# Molecular recognition around a tryptophan: a nanobody against molybdopterin converting factor

A tryptophan, the only one in its chain, lies on a strand of the small subunit of molybdopterin converting factor from Campylobacterota. That protein was the target in this study, and the site comprised the strand and neighbouring helices and loops. The binder was a nanobody (VHH). All structures and binding effects described here were computed, and none was measured.

Target sequence: MYIILNAFSFLREKLAQKGIPYLDAQWMIDDKTRVVDLIDSLGLKQSDVEAVFLNHTVSSKETLLKEGDRVALLPPGTPGSYRLLSGLKEEH

Starting nanobody: QLQLVESGGGLVQAGGSLRLSCTASGSTFLMGWFRQGPGKEREFVAYIIVKGGLTYYADSVKGRFTISRDNAKNTLYLQMNSLKSEDTAVYYCAAYATADSPEPVWGKGTRVTVSS

Backbone model:
Amino acid sequence: MYIILNAFSFLREKLAQKGIPYLDAQWMIDDKTRVVDLIDSLGLKQSDVEAVFLNHTVSSKETLLKEGDRVALLPPGTPGSYRLLSGLKEEH
Amino acid sequence: QLQLVESGGGLVQAGGSLRLSCTASGSTFLMGWFRQGPGKEREFVAYIIVKGGLTYYADSVKGRFTISRDNAKNTLYLQMNSLKSEDTAVYYCAAYATADSPEPVWGKGTRVTVSS
């Protein structure tokens, strides 16, 4: 199944250093993947991700991912979580 | 030091199939395939994140190519179907040994020629 990955702030730098796509990036994953498993697979520490949005809704890291989920990963200290309502990024 | 050895390249007719292999000498975090066609810059083909088996493809190969890995053999595969002349290139295996590795390790490449 696939998901659409977006990472923010210093998570972008960490992923970009390895060439891991993070901007509206369509990744294929196993059906029994939770958000916590995704974070771990990307080589990120759980402490690197403070907030998770699934399809524009704040979600738990324990949530099981589904086909077509839009996943946003946010690090600690991201300014204004309310700005994340529009943090779907400008279309390019 | 991590080493990568590709194999499986060759001559194949357009519309045909070929499977590339890449064996890694040690632990890997991220593995992938890149290719360089005649007179072109090296381009991304596909990635797999070893933990979790997450895959990502370039648009030009989606639906035709499948990246996979045999964890027990520490071997990466690229199954190439519906090959086109535009797929003619030297195919390179690349890998990051750990999540903290600053640069990838590259294989020597394996040549694929697709004849019309």

Residues are numbered sequentially along each chain, not by an antibody scheme. In the starting model, binder residues Ile49, Leu54 and Tyr56 gathered around the target's tryptophan, Trp27, while binder Lys51 formed a salt bridge with target Asp40. Every mutation was made in the binder, and each trial was compared with the reference, the best design up to that point.

## Trial 1: p.Gly53Trp and p.Ala99Glu

Together, p.Gly53Trp and p.Ala99Glu were predicted to be very harmful. Gly53 had only grazed target Met28, while Ala99 had rested against target Gly43 and made a backbone hydrogen bond to target Lys18. The variant could not be placed reliably on the target. A bulky indole or a new charge may have been hard to accommodate, but neither mutation was tested alone.

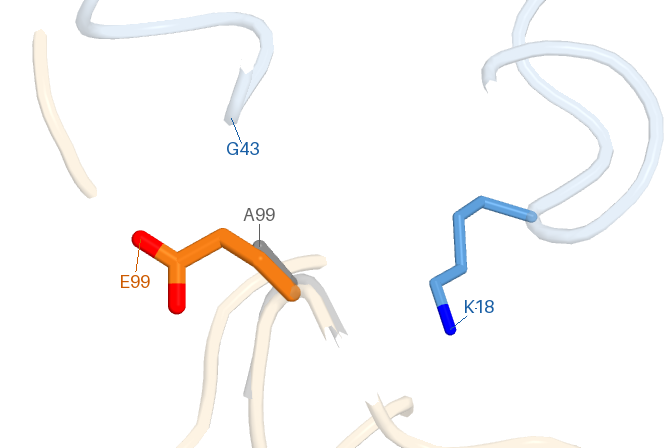
The p.Ala99Glu mutation beside target Lys18 and Gly43, with the old side chain in gray, the new one in orange and target residues in blue. In every panel, a dashed line is a polar contact in that particular model; the discussion ignores those that don't recur across predictions.

## Trial 2: p.Thr55Met

With p.Thr55Met, predicted binding was stronger. Thr55 had joined target Met28 through a hydrogen bond between their backbones. Methionine kept that bond and also packed against Met28, so its longer, nonpolar side chain probably added hydrophobic contact where threonine had not reached. This variant became the reference.

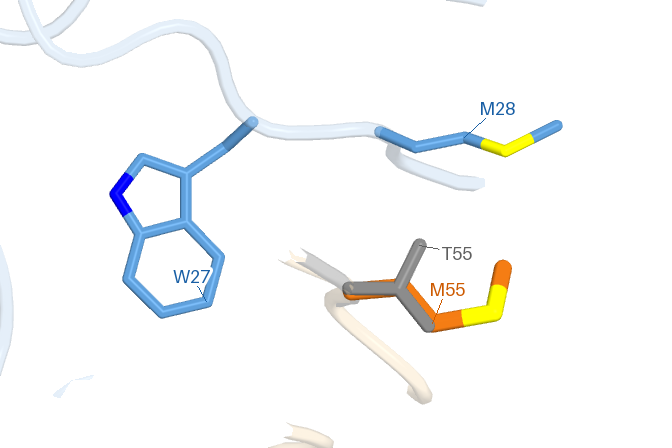
The p.Thr55Met mutation with target Trp27 and Met28.

## Trial 3: p.Tyr56Met

The p.Tyr56Met variant was a much poorer predicted binder. Tyr56 had lain across target Pro21, Ala25, Gln26 and Trp27, spanning a loop and the strand. With methionine, no dependable bound arrangement emerged. A flexible chain apparently could not replace the broad, rigid face of the ring.

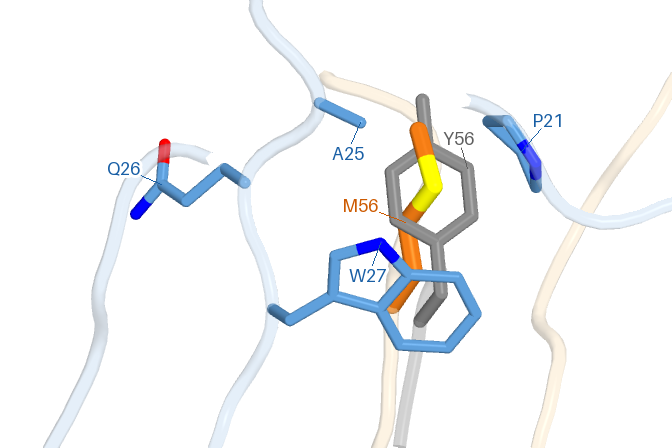
The p.Tyr56Met mutation with target Pro21, Ala25, Gln26 and Trp27.

## Trial 4: p.Gly52His

The mutation p.Gly52His was expected to reduce affinity sharply. Gly52 had made only glancing contact with target Asp30 and Ser41. Histidine packed against target Asp37 and Ser41 and hydrogen-bonded to the serine, which binder Phe29 now touched as well. These gains did not explain the outcome. One possibility is that the binder loop needed a backbone shape most easily adopted by glycine.

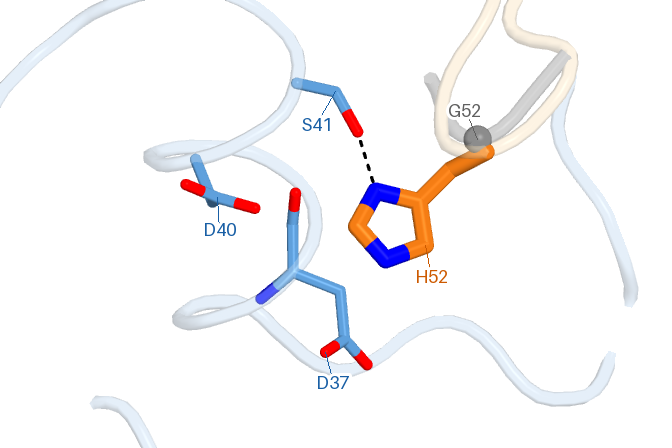
The p.Gly52His mutation with target Asp37, Asp40 and Ser41.

## Trial 5: p.Tyr56Gly

Predicted binding was far weaker after p.Tyr56Gly. The mutation removed the entire side chain that had covered target Pro21 and the strand from Ala25 to Trp27, and the position of the binder became uncertain. Lost packing was the likely cause, perhaps compounded by a more flexible backbone.

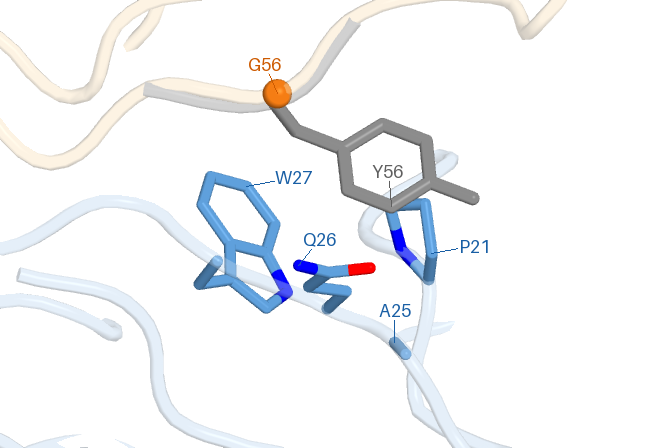
The p.Tyr56Gly variant laid onto the earlier design's pose, with target Pro21, Ala25, Gln26 and Trp27.

## Trial 6: p.Met55Thr and p.Glu103Pro

The variant carrying p.Met55Thr and p.Glu103Pro was predicted to bind worse. Threonine retained the backbone bond to target Met28 but gave up the packing, and binder Leu54 lost a contact with target Leu38. A new salt bridge between binder Asp100 and target Lys18 evidently did not compensate. Neither residue at position 103 had lasting contact with the target. Undoing trial 2 could account for the decline, although an effect of the proline could not be excluded.

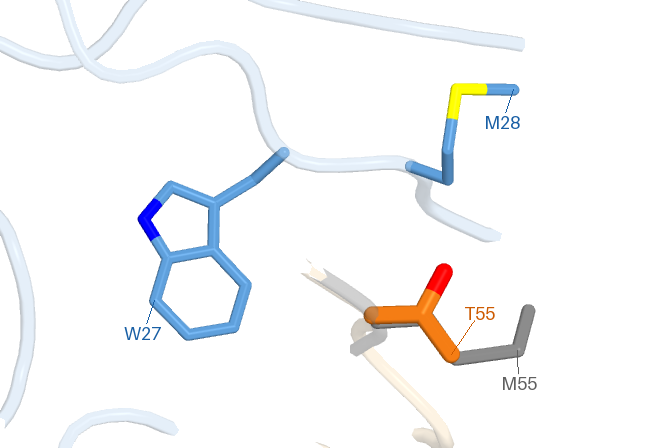
The p.Met55Thr mutation with target Trp27 and Met28.

## Trial 7: p.Phe29Leu

The substitution p.Phe29Leu was predicted to be severely harmful. Phe29 had sat against target Ile20, Leu42 and Gly43, whereas the leucine variant yielded no trustworthy complex. Since leucine is also hydrophobic, the result suggested that this patch called for the greater reach or flat face of the phenyl ring.

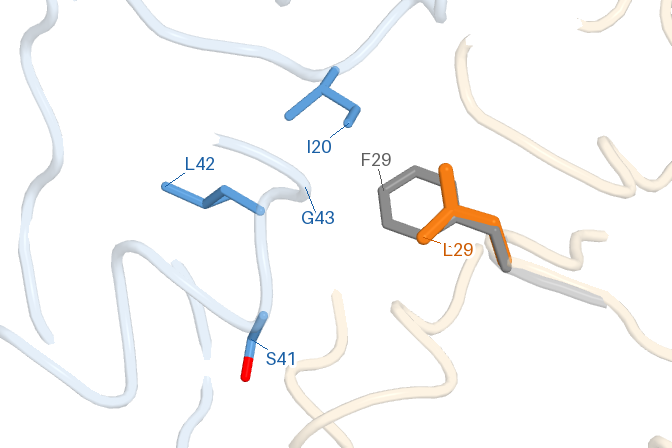
The p.Phe29Leu mutation with target Ile20, Ser41, Leu42 and Gly43.

## Trial 8: p.Leu54Met

The mutation p.Leu54Met was expected to enhance affinity. Both side chains packed against target Trp27, Ile29, Leu38 and Ser41, so the identity of the partners did not explain the gain. Unbranched methionine may have fitted this largely nonpolar surface more comfortably than forked leucine. The new reference carried Met54 and Met55.

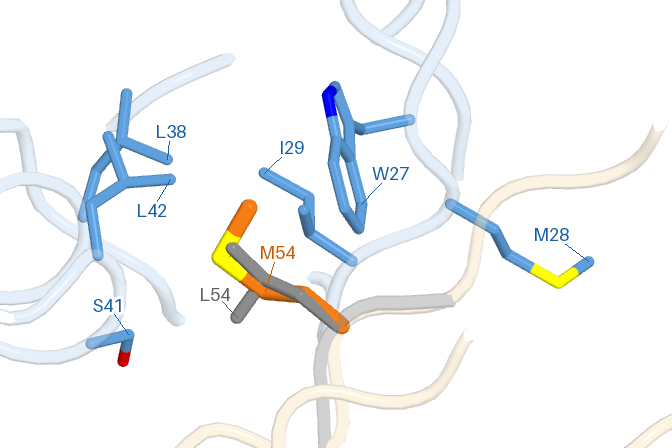
The p.Leu54Met mutation with target Trp27, Met28, Ile29, Leu38, Ser41 and Leu42.

## Trial 9: p.Phe29Leu and p.Tyr96Phe

Combining p.Phe29Leu with p.Tyr96Phe gave a far poorer predicted binder. In the reference, Phe29 had met target Ile20, Leu42 and Gly43, and Tyr96 had leaned on target Lys18. The double mutant had no well-defined placement. Leu29 alone had behaved similarly in trial 7, so little could be learned about removing the hydroxyl of Tyr96.

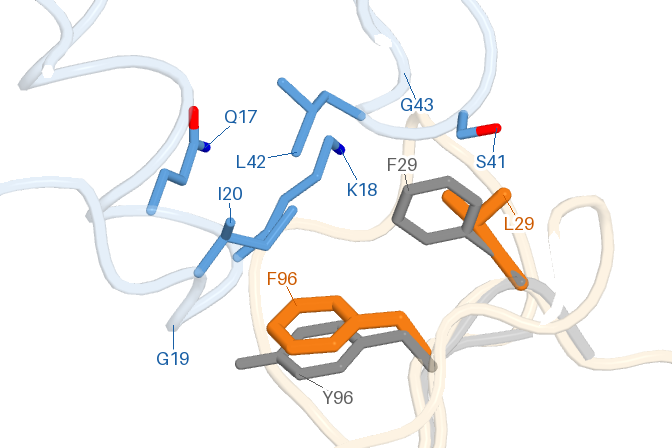
The p.Phe29Leu and p.Tyr96Phe mutations with target Gln17 to Ile20 and Ser41 to Gly43.

## Trial 10: p.Gly52His

Repeated in the reference containing Met54, p.Gly52His weakened predicted binding. Glycine had just brushed target Ser41, and histidine again packed against target Asp37 and Ser41, this time without the hydrogen bond. The penalty was less severe than in trial 4, but in neither background did added contact bring a benefit.

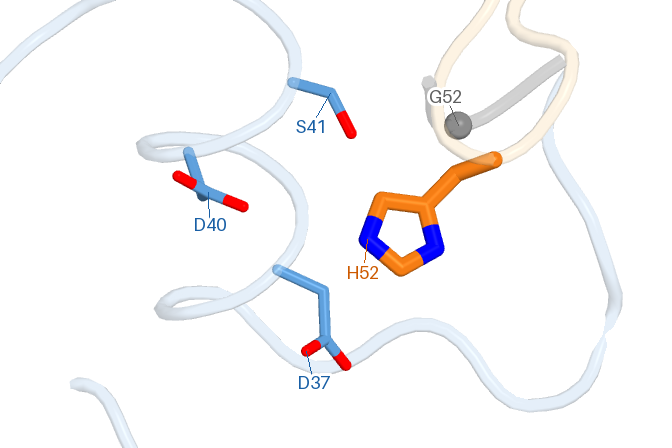
The p.Gly52His mutation beside target Asp37, Asp40 and Ser41.

## Trial 11: p.Ile49Met and p.Pro102Thr

The pair p.Ile49Met and p.Pro102Thr produced a better predicted binder. Ile49 had touched target Trp27, Ser41 and Leu42; Met49 exchanged the polar serine for target Ile20 and kept the others. Binder Met54 also gained contact with target Leu42. Thr102 skimmed target Gln17, whereas proline had had no persistent partner. Improved hydrophobic packing was a plausible explanation, but the contributions of the mutations were not separated. Both were carried into the new reference.

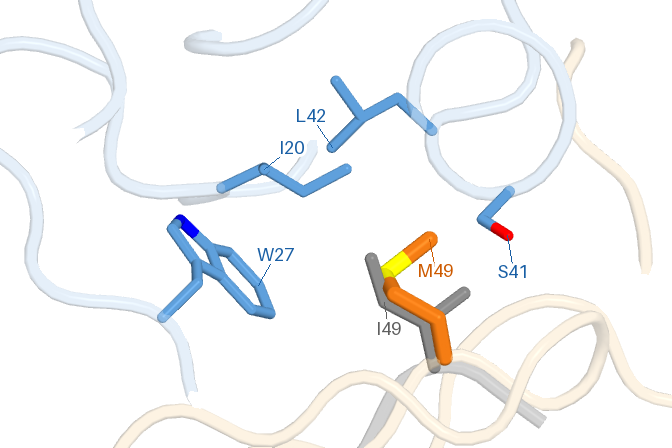
The p.Ile49Met mutation with target Ile20, Trp27, Ser41 and Leu42.

## Trial 12: p.Phe29Asn

After p.Phe29Asn, the nanobody was predicted to bind much worse. Phe29 had by now settled against target Lys18, Leu42 and Gly43, but the small, polar asparagine kept no stable hold on the target. The salt bridge from binder Lys51 to target Asp40 also disappeared, suggesting that the ring had helped to seat other parts of the interface.

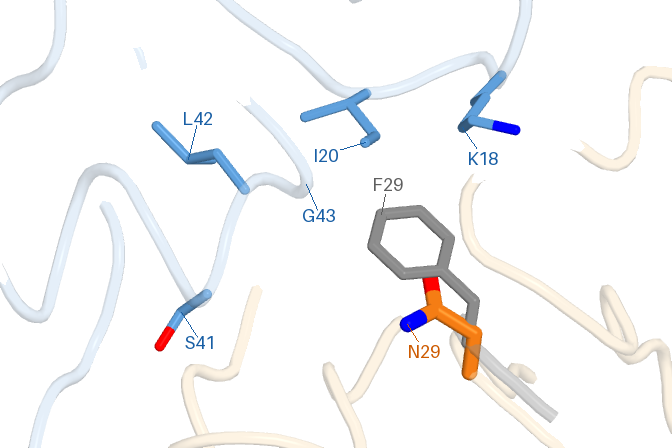
The p.Phe29Asn mutation with target Lys18, Ile20, Ser41, Leu42 and Gly43.

## Trial 13: p.Tyr96Gln

The mutation p.Tyr96Gln was predicted to be harmful. Glutamine preserved the packing against target Lys18 and added a hydrogen bond to its backbone, but the surroundings shifted. Binder Tyr47 moved its hydrogen bond from the backbone of target Lys18 to that of Gly19, binder Ser101 lost its backbone bond to Lys18, and binder Leu30 left target Ile20. The new bond apparently did not repay the disturbance to this network.

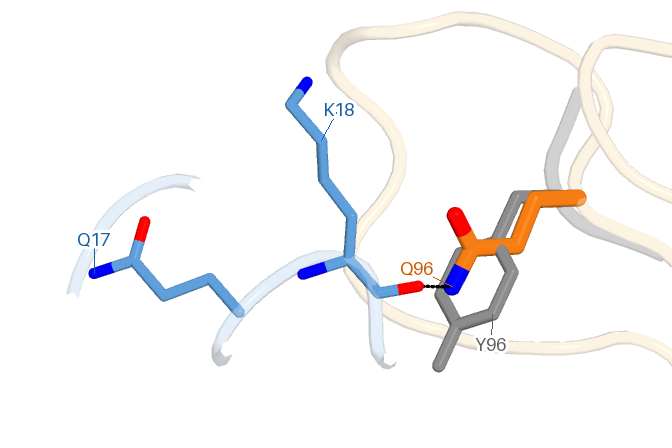
The p.Tyr96Gln mutation with target Gln17 and Lys18.

## Trial 14: p.Met49Ser

A large reduction in affinity was expected from p.Met49Ser. Methionine had reached target Ile20, Trp27 and Leu42, and with serine the modelled complex became unreliable. A short hydroxyl-bearing side chain probably left this hydrophobic cluster without a suitable partner.

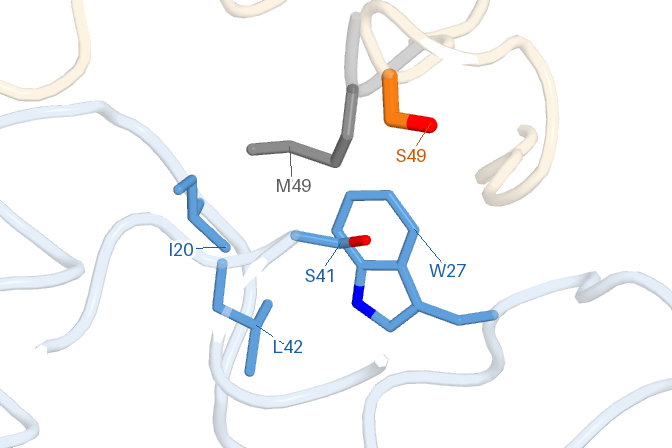
The p.Met49Ser mutation with target Ile20, Trp27, Ser41 and Leu42.

## Trial 15: p.Thr102Glu

The change p.Thr102Glu was predicted to be harmless, with binding about the same. Threonine and glutamate each made only marginal contact with target Gln17, consistent with a rim position where a charge could remain in water. With no gain, the reference kept Thr102.

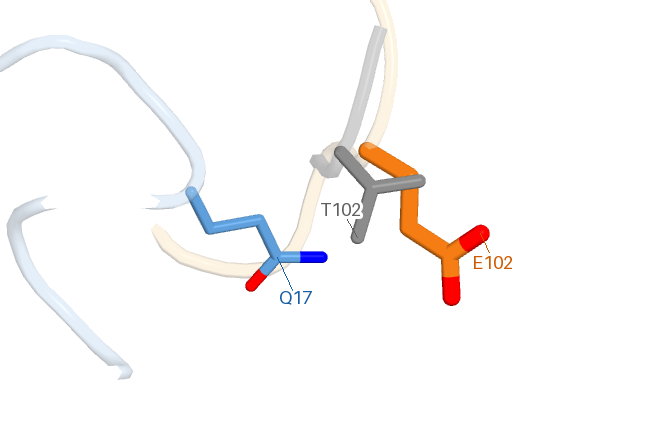
The p.Thr102Glu mutation with target Gln17.

## Trial 16: p.Gly52Leu

Predicted binding was weaker with p.Gly52Leu. Where glycine had scarcely met target Ser41, leucine packed against it and Asp37. However, Ser41 lost its backbone hydrogen bond with binder Lys51 and its packing with binder Met54, and binder Lys62 lost a hydrogen bond to target Gln26. Taken with the histidine results, this suggested that a large side chain here crowded or strained the loop.

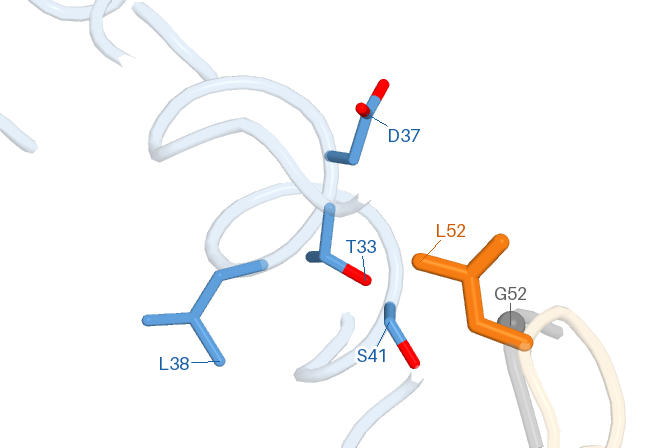
The p.Gly52Leu mutation with target Thr33, Asp37, Leu38 and Ser41.

## Trial 17: p.Tyr56Trp

The p.Tyr56Trp variant was predicted to bind far worse. Tryptophan kept tyrosine's contacts with target Pro21 and Trp27 but lost those with Ala25 and Gln26. Aromatic character alone was therefore insufficient. As methionine and glycine had also fared badly, the particular shape of tyrosine, possibly including its hydroxyl, seemed to matter.

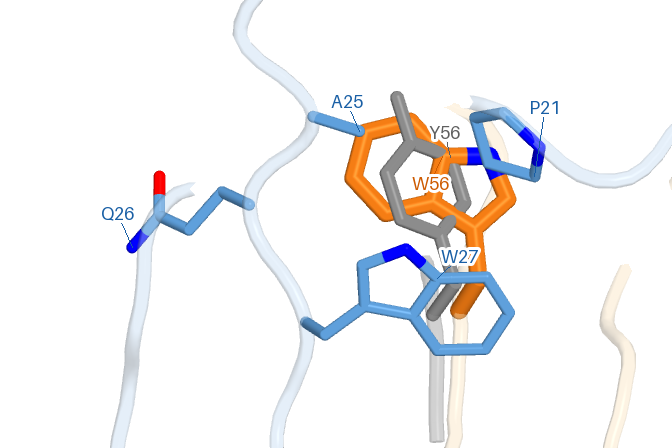
The p.Tyr56Trp mutation with target Pro21, Ala25, Gln26 and Trp27.

## Trial 18: p.Met49Thr and p.Met55Thr

Introduced together, p.Met49Thr and p.Met55Thr were expected to reduce affinity. Thr49 touched target Ser41 in place of Ile20, Trp27 and Leu42, and Thr55 kept only the backbone bond to target Met28. The hydrogen bond from binder Lys62 to target Gln26 was also lost. Both shorter side chains surrendered nonpolar contact, a likely source of the penalty, though their shares were unknown.

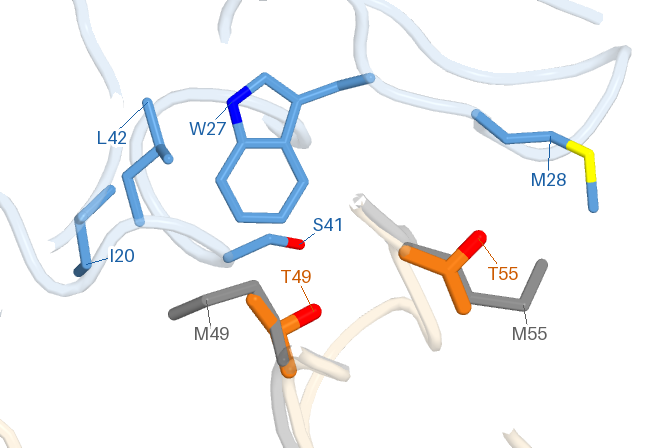
The p.Met49Thr and p.Met55Thr mutations with target Ile20, Trp27, Met28, Ser41 and Leu42.

## The final design

The best design overall was the reference established in trial 11, carrying p.Ile49Met, p.Leu54Met, p.Thr55Met and p.Pro102Thr. It was predicted to bind far better than the starting nanobody, and its interface was modelled with confidence.

Final sequence: QLQLVESGGGLVQAGGSLRLSCTASGSTFLMGWFRQGPGKEREFVAYIMVKGGMMYYADSVKGRFTISRDNAKNTLYLQMNSLKSEDTAVYYCAAYATADSTEPVWGKGTRVTVSS

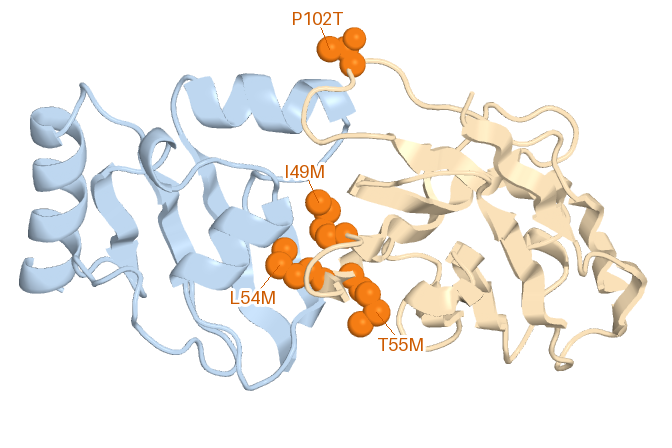
The whole final complex, with the target in pale blue, the binder in pale orange and the side chains that differ from the start as orange spheres.

## What this target wants from a binder

The predictions favored long, adaptable, nonpolar side chains around target Trp27. Binder Met49 reached target Ile20 and Leu42, binder Met54 covered the surface including Ile29 and Leu38, and binder Met55 combined packing with a backbone bond to target Met28. The benefits of Met54 and Met55 were each isolated, whereas Met49 improved on isoleucine only in company with Thr102.

They also favored keeping the binder's rings: Phe29 against target Leu42 and Gly43, Tyr56 across target Pro21 and the strand, and Tyr96 beside target Lys18. Polar contacts completed the modelled interface, with binder Lys51 engaging target Asp40 and Ser41, binder Lys62 meeting target Gln26, and binder Tyr47, Ala99 and Ser101 bonding to target Lys18.

The changes to avoid in the binder, on these predictions, were short polar residues at position 49, bulk in place of Gly52, the pairing of Trp53 with Glu99, and the tested replacements of Phe29 and Tyr56, even the conservative ones. Position 102 tolerated a negative charge. New contacts were no guarantee of stronger predicted binding, and the favored designs were those that preserved the aromatic contacts while refining the hydrophobic fit around the tryptophan.